# Designing a minibinder against a YbaK/aminoacyl-tRNA synthetase-associated domain-containing protein from Bacteriovoracales

Target sequence: MDITVKIIDILTKNGISYEEVDHGVAQTCEESALARGEDISIGGKTILFKDKRDFRLFTLKASQEVDSNKVRKILKSQRLRFATSVELSELCHVEKGALPPLGKELYPFEHYLDKSILENERIAFNAGILTKSIIMSMKDYIGLTNPIICEFAK

Starting binder sequence: MSQEQEVEALALRLYELSQRMDGFLDSPEGDAIEEQGAKVGYGPDSNEEYVSLAAEILSTARRIRAARAQ

Predicted starting complex, target first:
Amino acid sequence: MDITVKIIDILTKNGISYEEVDHGVAQTCEESALARGEDISIGGKTILFKDKRDFRLFTLKASQEVDSNKVRKILKSQRLRFATSVELSELCHVEKGALPPLGKELYPFEHYLDKSILENERIAFNAGILTKSIIMSMKDYIGLTNPIICEFAK
Amino acid sequence: MSQEQEVEALALRLYELSQRMDGFLDSPEGDAIEEQGAKVGYGPDSNEEYVSLAAEILSTARRIRAARAQ
């Protein structure tokens, strides 16, 4: 499965304007911001969590850290852990650092978005591979993904 | 072993694996993993117990789903 091709197909089919940035391997949020030539403040990062039963997708500003206690409260679950590289590969078909902020469009997991990212007019993210990024308007991003908006950044 | 007995055995194994993961996550090592994960956004590749438990949980859950689909 080629996640990058699927992302581009989804954006194209929905008539969404976006910028593609091809770059060298960038795994961390800081590396990605440098590779894009954009401020880290518009970056989004997605975390795959496992609660007791289910995997869940949580997207927040790349410049922030997730507050695991807030996530536990949102999910009403005391059991929470980060997905491993193997789980990202097997379930999401991406390397660590390349998980895109798309929910139902790509994955059978619920998708949560930290409300602080809404202050940005654009979102930048790795497009399923460590060598390509996408930048698109926040308005189009929210309209496409319709995530559960809540508060879980530190 | 019947399909029903297979699912019950797998469910017990999944429960046991989950309890071992919970115990690991409640330890100082689990606390360190959570702290690092908050920074990088994923679990570590180098912690053998974490990786092994996660893999066994995933595999066991898949086997239950496959057995129930028959």

All structures and binding outcomes here are computational estimates, and none has been measured.

## Step 1

Mutating binder aspartate 22 to proline, in helix 1, is predicted to be very harmful relative to the parent sequence, the best design so far. Asp22 forms a salt bridge with target Arg79, whereas the variant cannot be placed reliably. Proline removes the charge and probably distorts the helix.

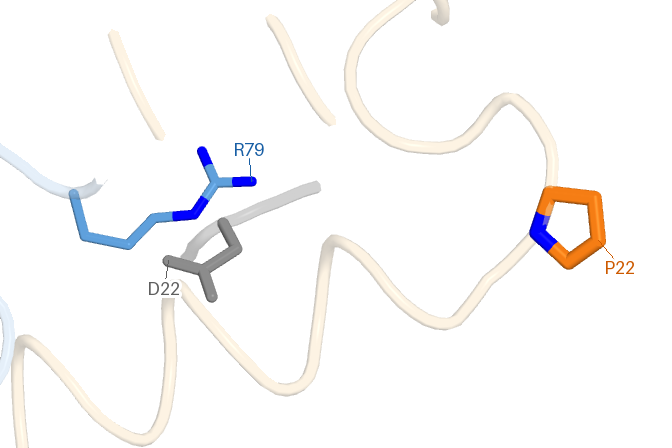
Aspartate 22 to proline near target Arg79, overlaid on the parent's pose, with the old side chain gray, the new one orange and target residues blue. Only one of the repeated predictions is pictured each time, with dashes for its possible hydrogen bonds; only those that persist from model to model count as bonds in the text.

## Step 2

Changing glutamate 34 to valine in helix 2 and tyrosine 42 to leucine in the following loop is predicted to weaken binding greatly. Glu34 rests against target Ser68 and pairs with Arg72, while Tyr42 lies against target Lys96. No dependable pose remains, and either substitution could be responsible.

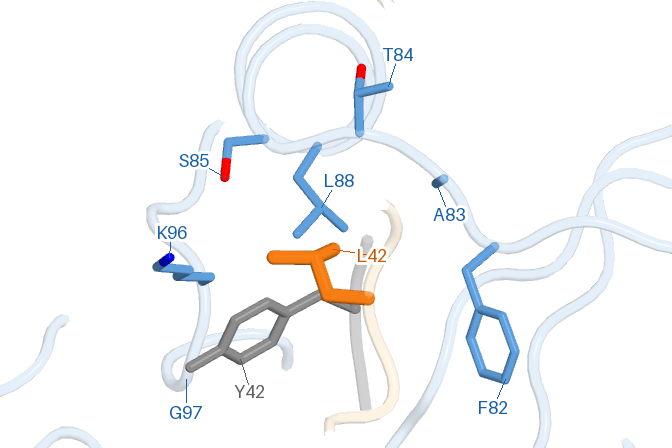
Tyrosine 42 to leucine, with target Phe82, Lys96 and Gly97.

## Step 3

The calculation strongly disfavors alanine 38 to histidine (helix 2), tyrosine 42 to aspartate (loop) and tyrosine 50 to histidine (helix 3) together. His38 gains a hydrogen bond to target Ser68, and Asp42 one to the Gly97 backbone. However, His50 loses tyrosine's packing on target Arg81 and its bond to the Phe82 backbone, and the loop loses its bonds to target Ala83 and Ser85. The new contacts apparently cannot compensate.

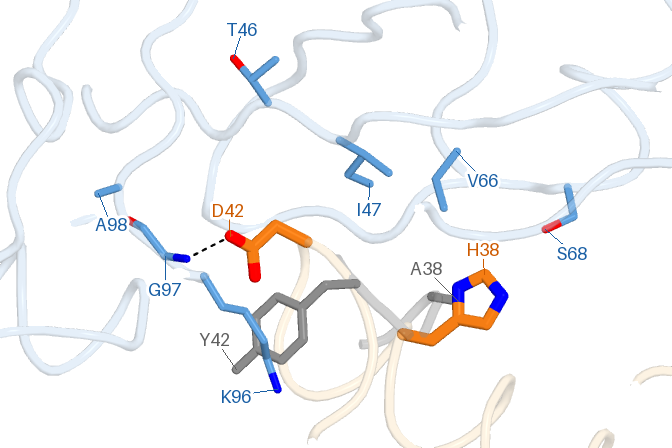
Tyrosine 42 to aspartate and alanine 38 to histidine, with target Val66, Ser68, Lys96 and Gly97.

## Step 4

A variant combining lysine 39 to tyrosine (helix 2), glycine 43 to tryptophan (loop) and alanine 54 to tyrosine (helix 3) is predicted to bind far more weakly. Lys39 and Ala54 only graze the target, but Gly43 makes a backbone-to-backbone hydrogen bond with target Ala83. The added rings may crowd the interface, although the pose is too uncertain to tell.

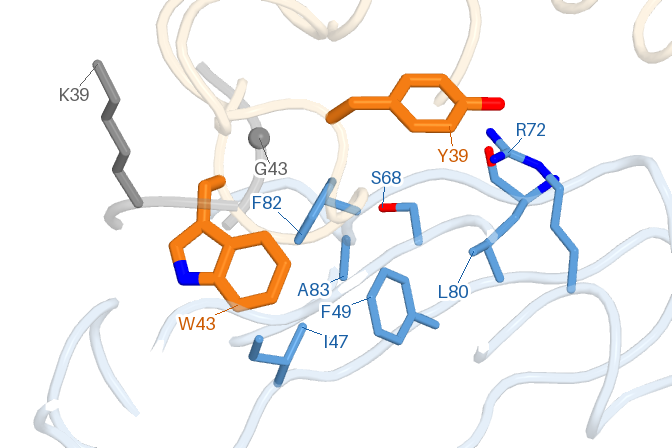
Lysine 39 to tyrosine and glycine 43 to tryptophan, overlaid on the parent's pose near target Phe82 and Ala83.

## Step 5

Glycine 41 to tryptophan and aspartate 45 to glutamate in the loop, with alanine 54 to tyrosine, are predicted to be very harmful. Gly41 skims target Ile47 and Phe82, and Asp45 bonds to target Ser85 and Lys96. No reliable pose emerges. Glutamate keeps the charge, so extra length or aromatic bulk may be the difficulty.

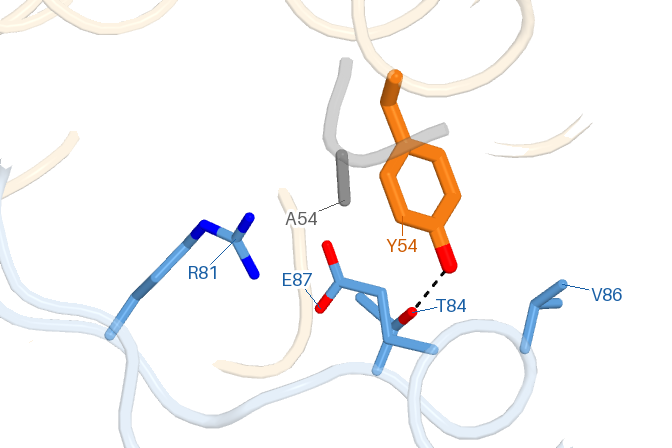
Alanine 54 to tyrosine, with target Arg81, Thr84 and Glu87.

## Step 6

Isoleucine 33 to valine, in helix 2, is predicted to strengthen binding. Neither side chain touches the target consistently, but neighboring Glu34 gains a hydrogen bond to target Ser68. The benefit may be indirect, through a small shift in helix packing. This variant becomes the parent sequence.

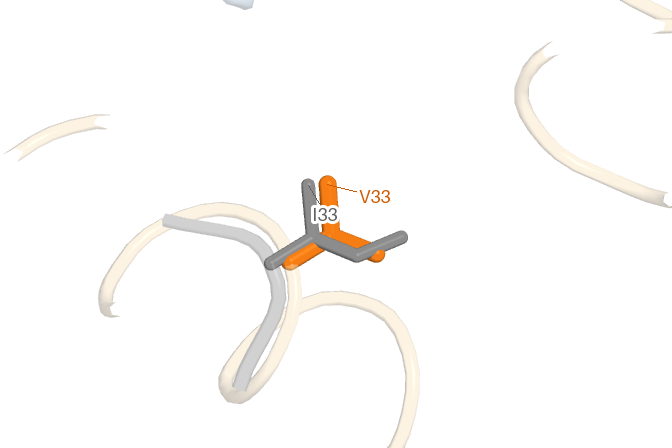
Isoleucine 33 to valine, with no target residue close enough to draw.

## Step 7

Combining glycine 37 to methionine (helix 2), tyrosine 42 to leucine and leucine 58 to arginine (helix 3) is predicted to weaken binding sharply. Gly37 lies just beside target Phe82, Tyr42 against Lys96, and Leu58 against Glu87, Glu90 and Leu91. With all of these sites altered and no trustworthy pose, the cause is unresolved.

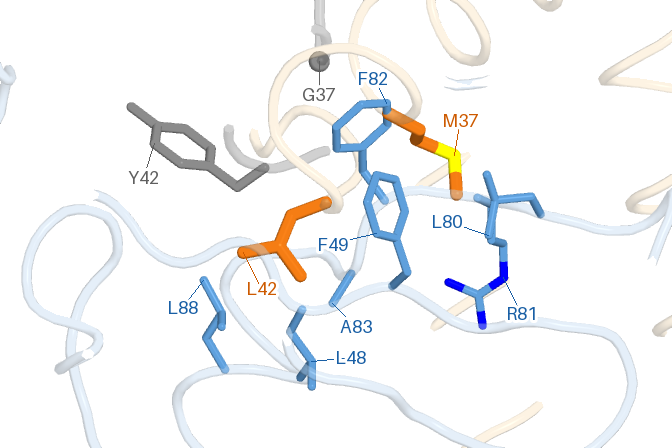
Tyrosine 42 to leucine and glycine 37 to methionine, overlaid on the parent's pose near target Arg81, Phe82 and Ala83.

## Step 8

Leucine 14 to tryptophan, in helix 1, is predicted to be harmless but no real help. Leucine makes no lasting target contact, and the larger ring only brushes target Lys52 and Arg53. Binder Asp22 gains a salt bridge with Lys52, to little apparent effect. The parent sequence is kept.

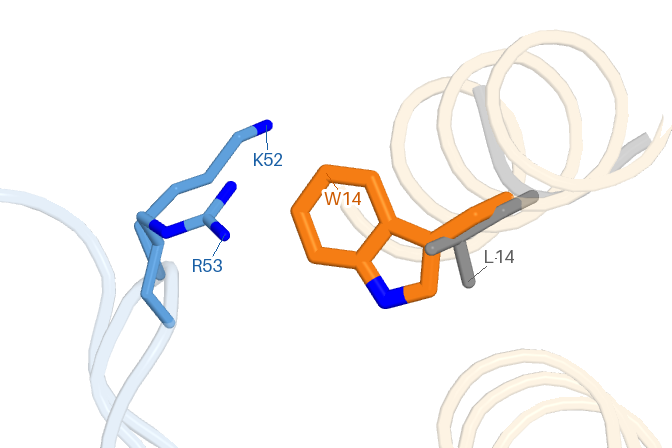
Leucine 14 to tryptophan, with target Lys52 and Arg53.

## Step 9

Alanine 38 to threonine with leucine 58 to glutamine is strongly disfavored by the calculation. Ala38 sits lightly against target Glu65, Val66 and Phe82, while Leu58 makes a hydrophobic contact with target Leu91. Polar glutamine may suit that patch poorly, and branched threonine may strain helix 2, but the pose is uncertain.

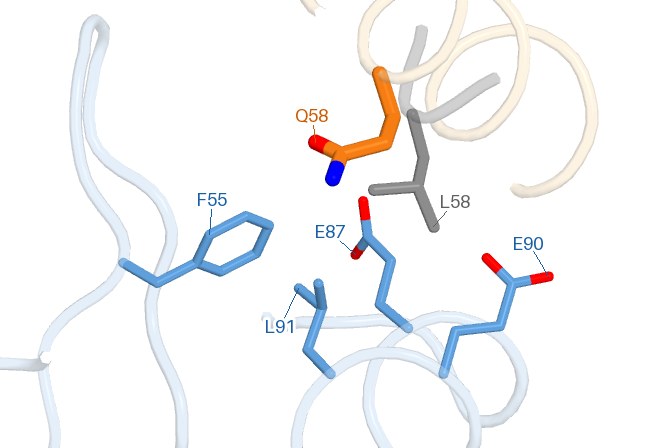
Leucine 58 to glutamine, with target Glu87, Glu90 and Leu91.

## Step 10

With leucine 14 to tryptophan, serine 18 to aspartate (helix 1) and glycine 43 to alanine, the binder is predicted to bind more tightly. Unlike Ser18, Asp18 reaches the target, forming salt bridges with Lys52 and Arg79. Ala43 keeps the backbone bond to target Ala83 and adds packing against Phe82 and Thr84. Trp14 makes no stable contact, and binder Asp26 loses its pairing with Arg79.

Charge complementarity and a better-filled gap are both plausible explanations, though neither is isolated. All three mutations enter the parent sequence.

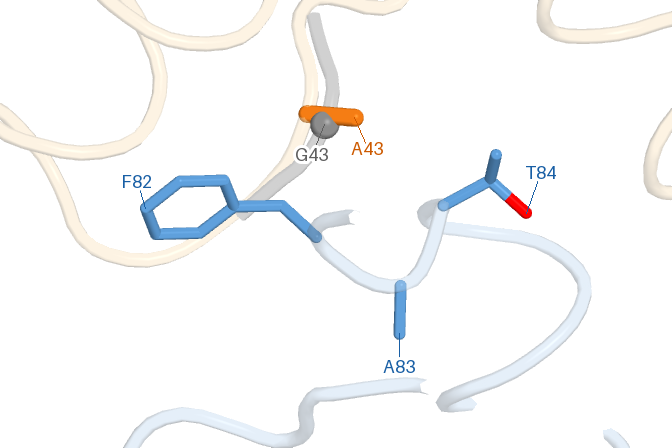
Glycine 43 to alanine, with target Phe82, Ala83 and Thr84.

## Step 11

Glutamate 34 to valine with leucine 58 to arginine is predicted to be very harmful. Val34 cannot keep the salt bridge to target Arg72. Arg58 gains one with target Glu90, but binder Arg62 loses its hydrogen bond to that residue's backbone. One ion pair evidently need not substitute for another.

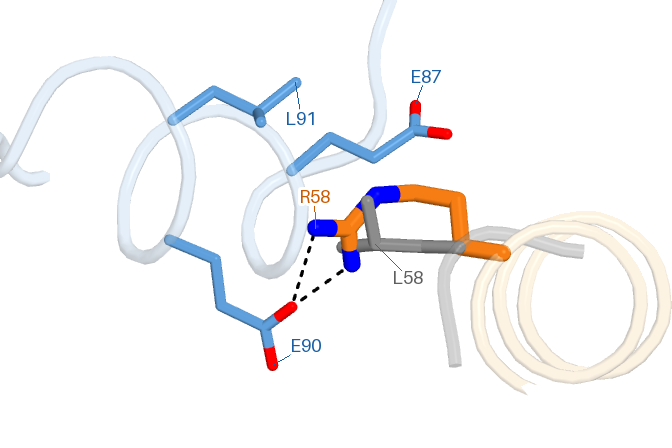
Leucine 58 to arginine, with target Glu87, Glu90 and Leu91.

## Step 12

The calculation heavily disfavors tyrosine 42 to aspartate with alanine 54 to asparagine. Asn54 gains hydrogen bonds to target Thr84 and Glu87, and Asp42 bonds to the Gly97 backbone. Meanwhile, Ala43 loses its backbone bond to target Ala83, and Asp45 its salt bridge with Lys96. The Ala83 bond also vanishes in step 3, suggesting that Asp42 may reposition the loop.

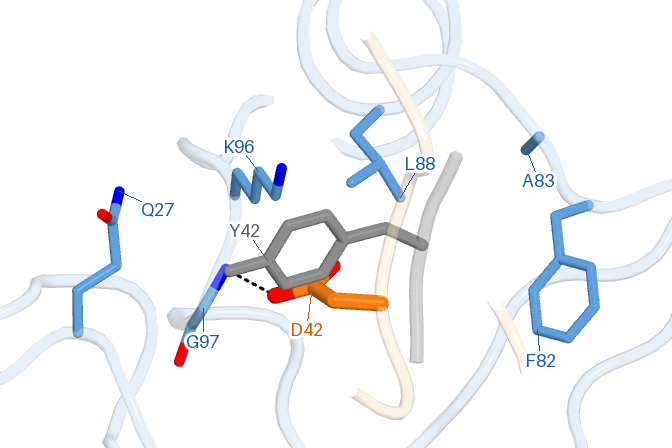
Tyrosine 42 to aspartate, with target Ala83, Lys96 and Gly97.

## Step 13

Methionine 21 to glutamate (helix 1) with alanine 38 to arginine is predicted to weaken binding severely. Met21 lies along target Arg81, and Ala38 is close to target Val66 and Phe82. No convincing pose is found. Glutamate could pair with arginine but sacrifices nonpolar packing, and Arg38 may be too large for its site.

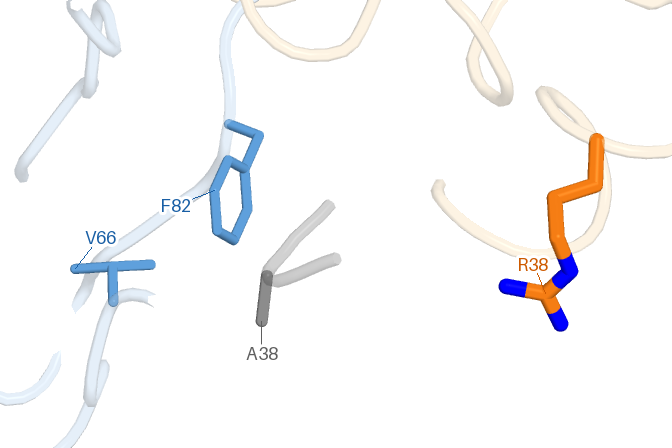
Alanine 38 to arginine, overlaid on the parent's pose near target Val66 and Phe82.

## Step 14

Changing alanine 43 to leucine and tyrosine 50 to tryptophan is predicted to give much weaker binding. Both original residues hydrogen-bond to the target backbone, at Ala83 and Phe82 respectively. Tryptophan lacks tyrosine's hydroxyl, and both replacements add bulk beside the same target loop, which may explain why no reliable pose remains.

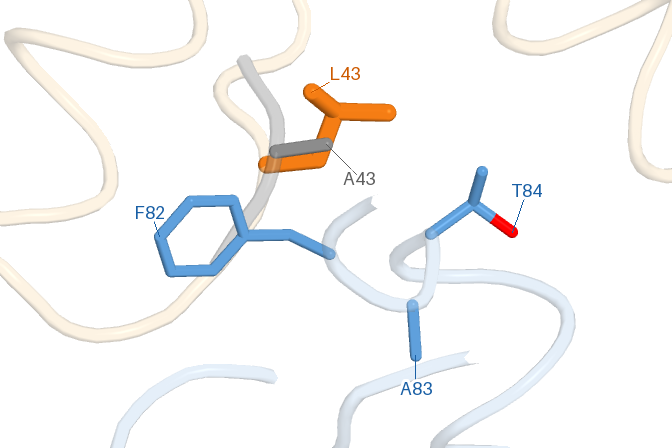
Alanine 43 to leucine, with target Phe82, Ala83 and Thr84.

## Step 15

Alanine 43 to isoleucine, tyrosine 50 to glutamate and arginine 62 to glutamate (helix 3) are together predicted to be harmful. Ile43 keeps alanine's contacts, so this site can hold a larger residue. Glu50 gives up tyrosine's packing and hydrogen bonds, and Glu62 no longer engages target Glu90, whose charge it now shares. Binder Glu34 also leaves target Arg72 for Arg81 and Phe82. These losses probably contribute.

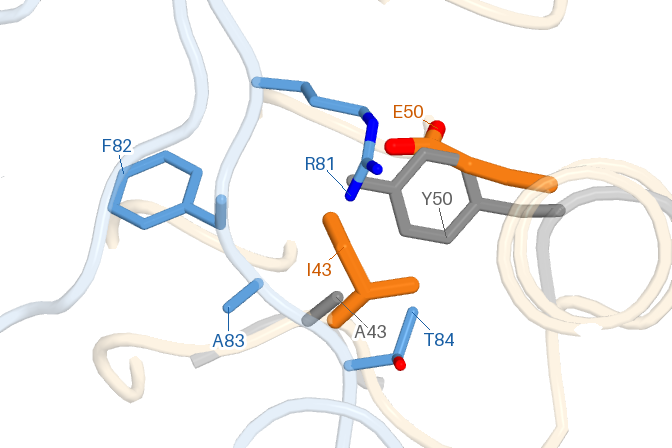
Alanine 43 to isoleucine and tyrosine 50 to glutamate, with target Arg81, Phe82, Ala83 and Thr84.

## Step 16

Arginine 20 to lysine (helix 1) with glycine 37 to serine is predicted to leave binding about the same. Position 20 stays clear of the target. Ser37 meets target Phe82 more fully than glycine does, while Tyr50 loses a hydrogen bond to target Arg81, so the changes may cancel. Neither mutation is adopted here.

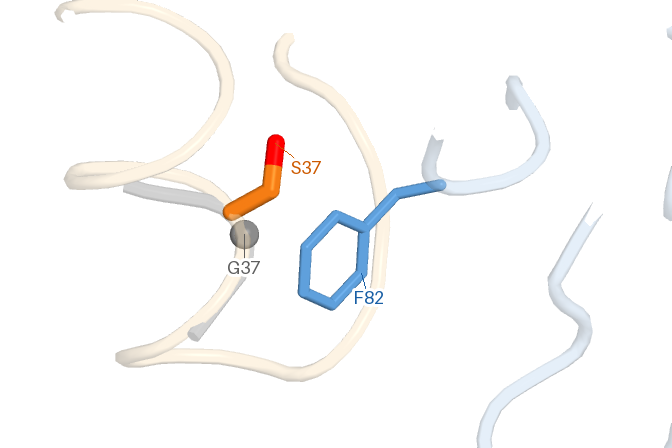
Glycine 37 to serine, with target Phe82.

## Step 17

Glycine 37 to serine with alanine 61 to glutamate (helix 3) is predicted to be helpful. Ser37 again rests on target Phe82, and Glu61 forms a salt bridge with target Lys50, where alanine made no regular contact. Trp14 now settles against target Lys52 and Arg53, although Asp22 releases Lys52. Comparison with step 16 hints at the new ion pair, but Glu61 is not tested alone. Both mutations join the parent sequence.

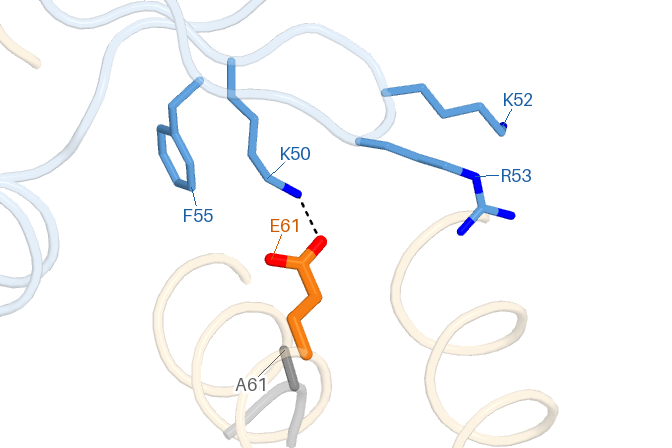
Alanine 61 to glutamate, with target Lys50, Lys52, Arg53 and Phe55.

## Step 18

Reverting tryptophan 14 to leucine and alanine 43 to glycine is predicted to weaken binding. Leu14 touches target Arg53 but not Lys52. Gly43 keeps the backbone bond but loses packing on target Phe82 and Thr84, and binder Met21 and Leu25 lose contact with target Arg79. Reduced packing probably outweighs new salt bridges to Arg53, though the two reversions cannot be separated.

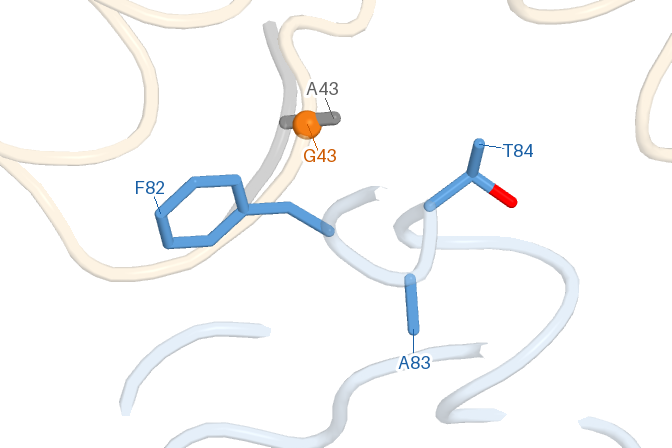
Alanine 43 to glycine, with target Phe82, Ala83 and Thr84.

## The final design

The best design comes from step 17. It carries Trp14, Asp18, Val33, Ser37, Ala43 and Glu61, has a confidently modelled interface, and is predicted to bind far more tightly than the starting binder.

Final sequence: MSQEQEVEALALRWYELDQRMDGFLDSPEGDAVEEQSAKVGYAPDSNEEYVSLAAEILSTERRIRAARAQ

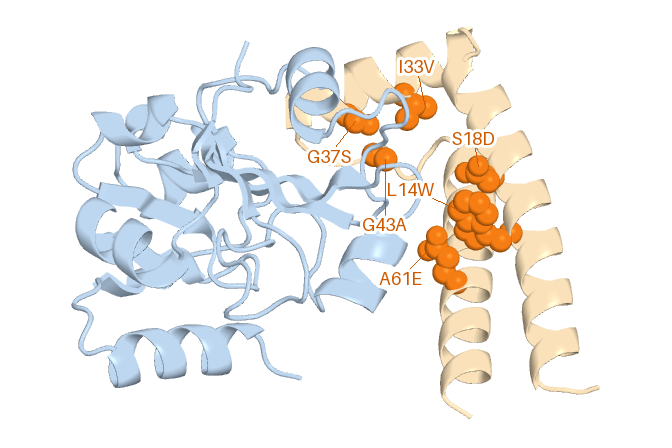
The final complex, with the target pale blue, the binder pale orange and side chains that differ from the start as orange spheres.

## What the target wants

The predictions favor close packing along the target loop from Arg79 to Thr84. Binder Met21 and Leu25 supply nonpolar chains against Arg79 and Arg81, and small Ser37 and Ala43 fit beside Phe82. Ala43 and Tyr50 also hydrogen-bond to this loop's backbone.

Around that center, the favored design offers acids to the target's basic residues: Asp18 to Lys52 and Arg79, Glu34 to Arg72, Asp45 to Lys96, and Glu61 to Lys50. Binder Arg62 supplies a positive charge for target Glu90. Aromatic Trp14 and Tyr42 rest on target Lys52 and Lys96 respectively, and hydrophobic Leu58 covers target Leu91. Val33 appears to help indirectly.

The calculations disfavor proline at binder position 22 and variants that replace Glu34, Tyr42, Tyr50 or Leu58, or enlarge Ala38 or Ala54. Except for the proline, these warnings rest on combined mutations, so individual blame is uncertain. Overall, the predictions favor modest additions that preserve the central packing and backbone hydrogen bonds.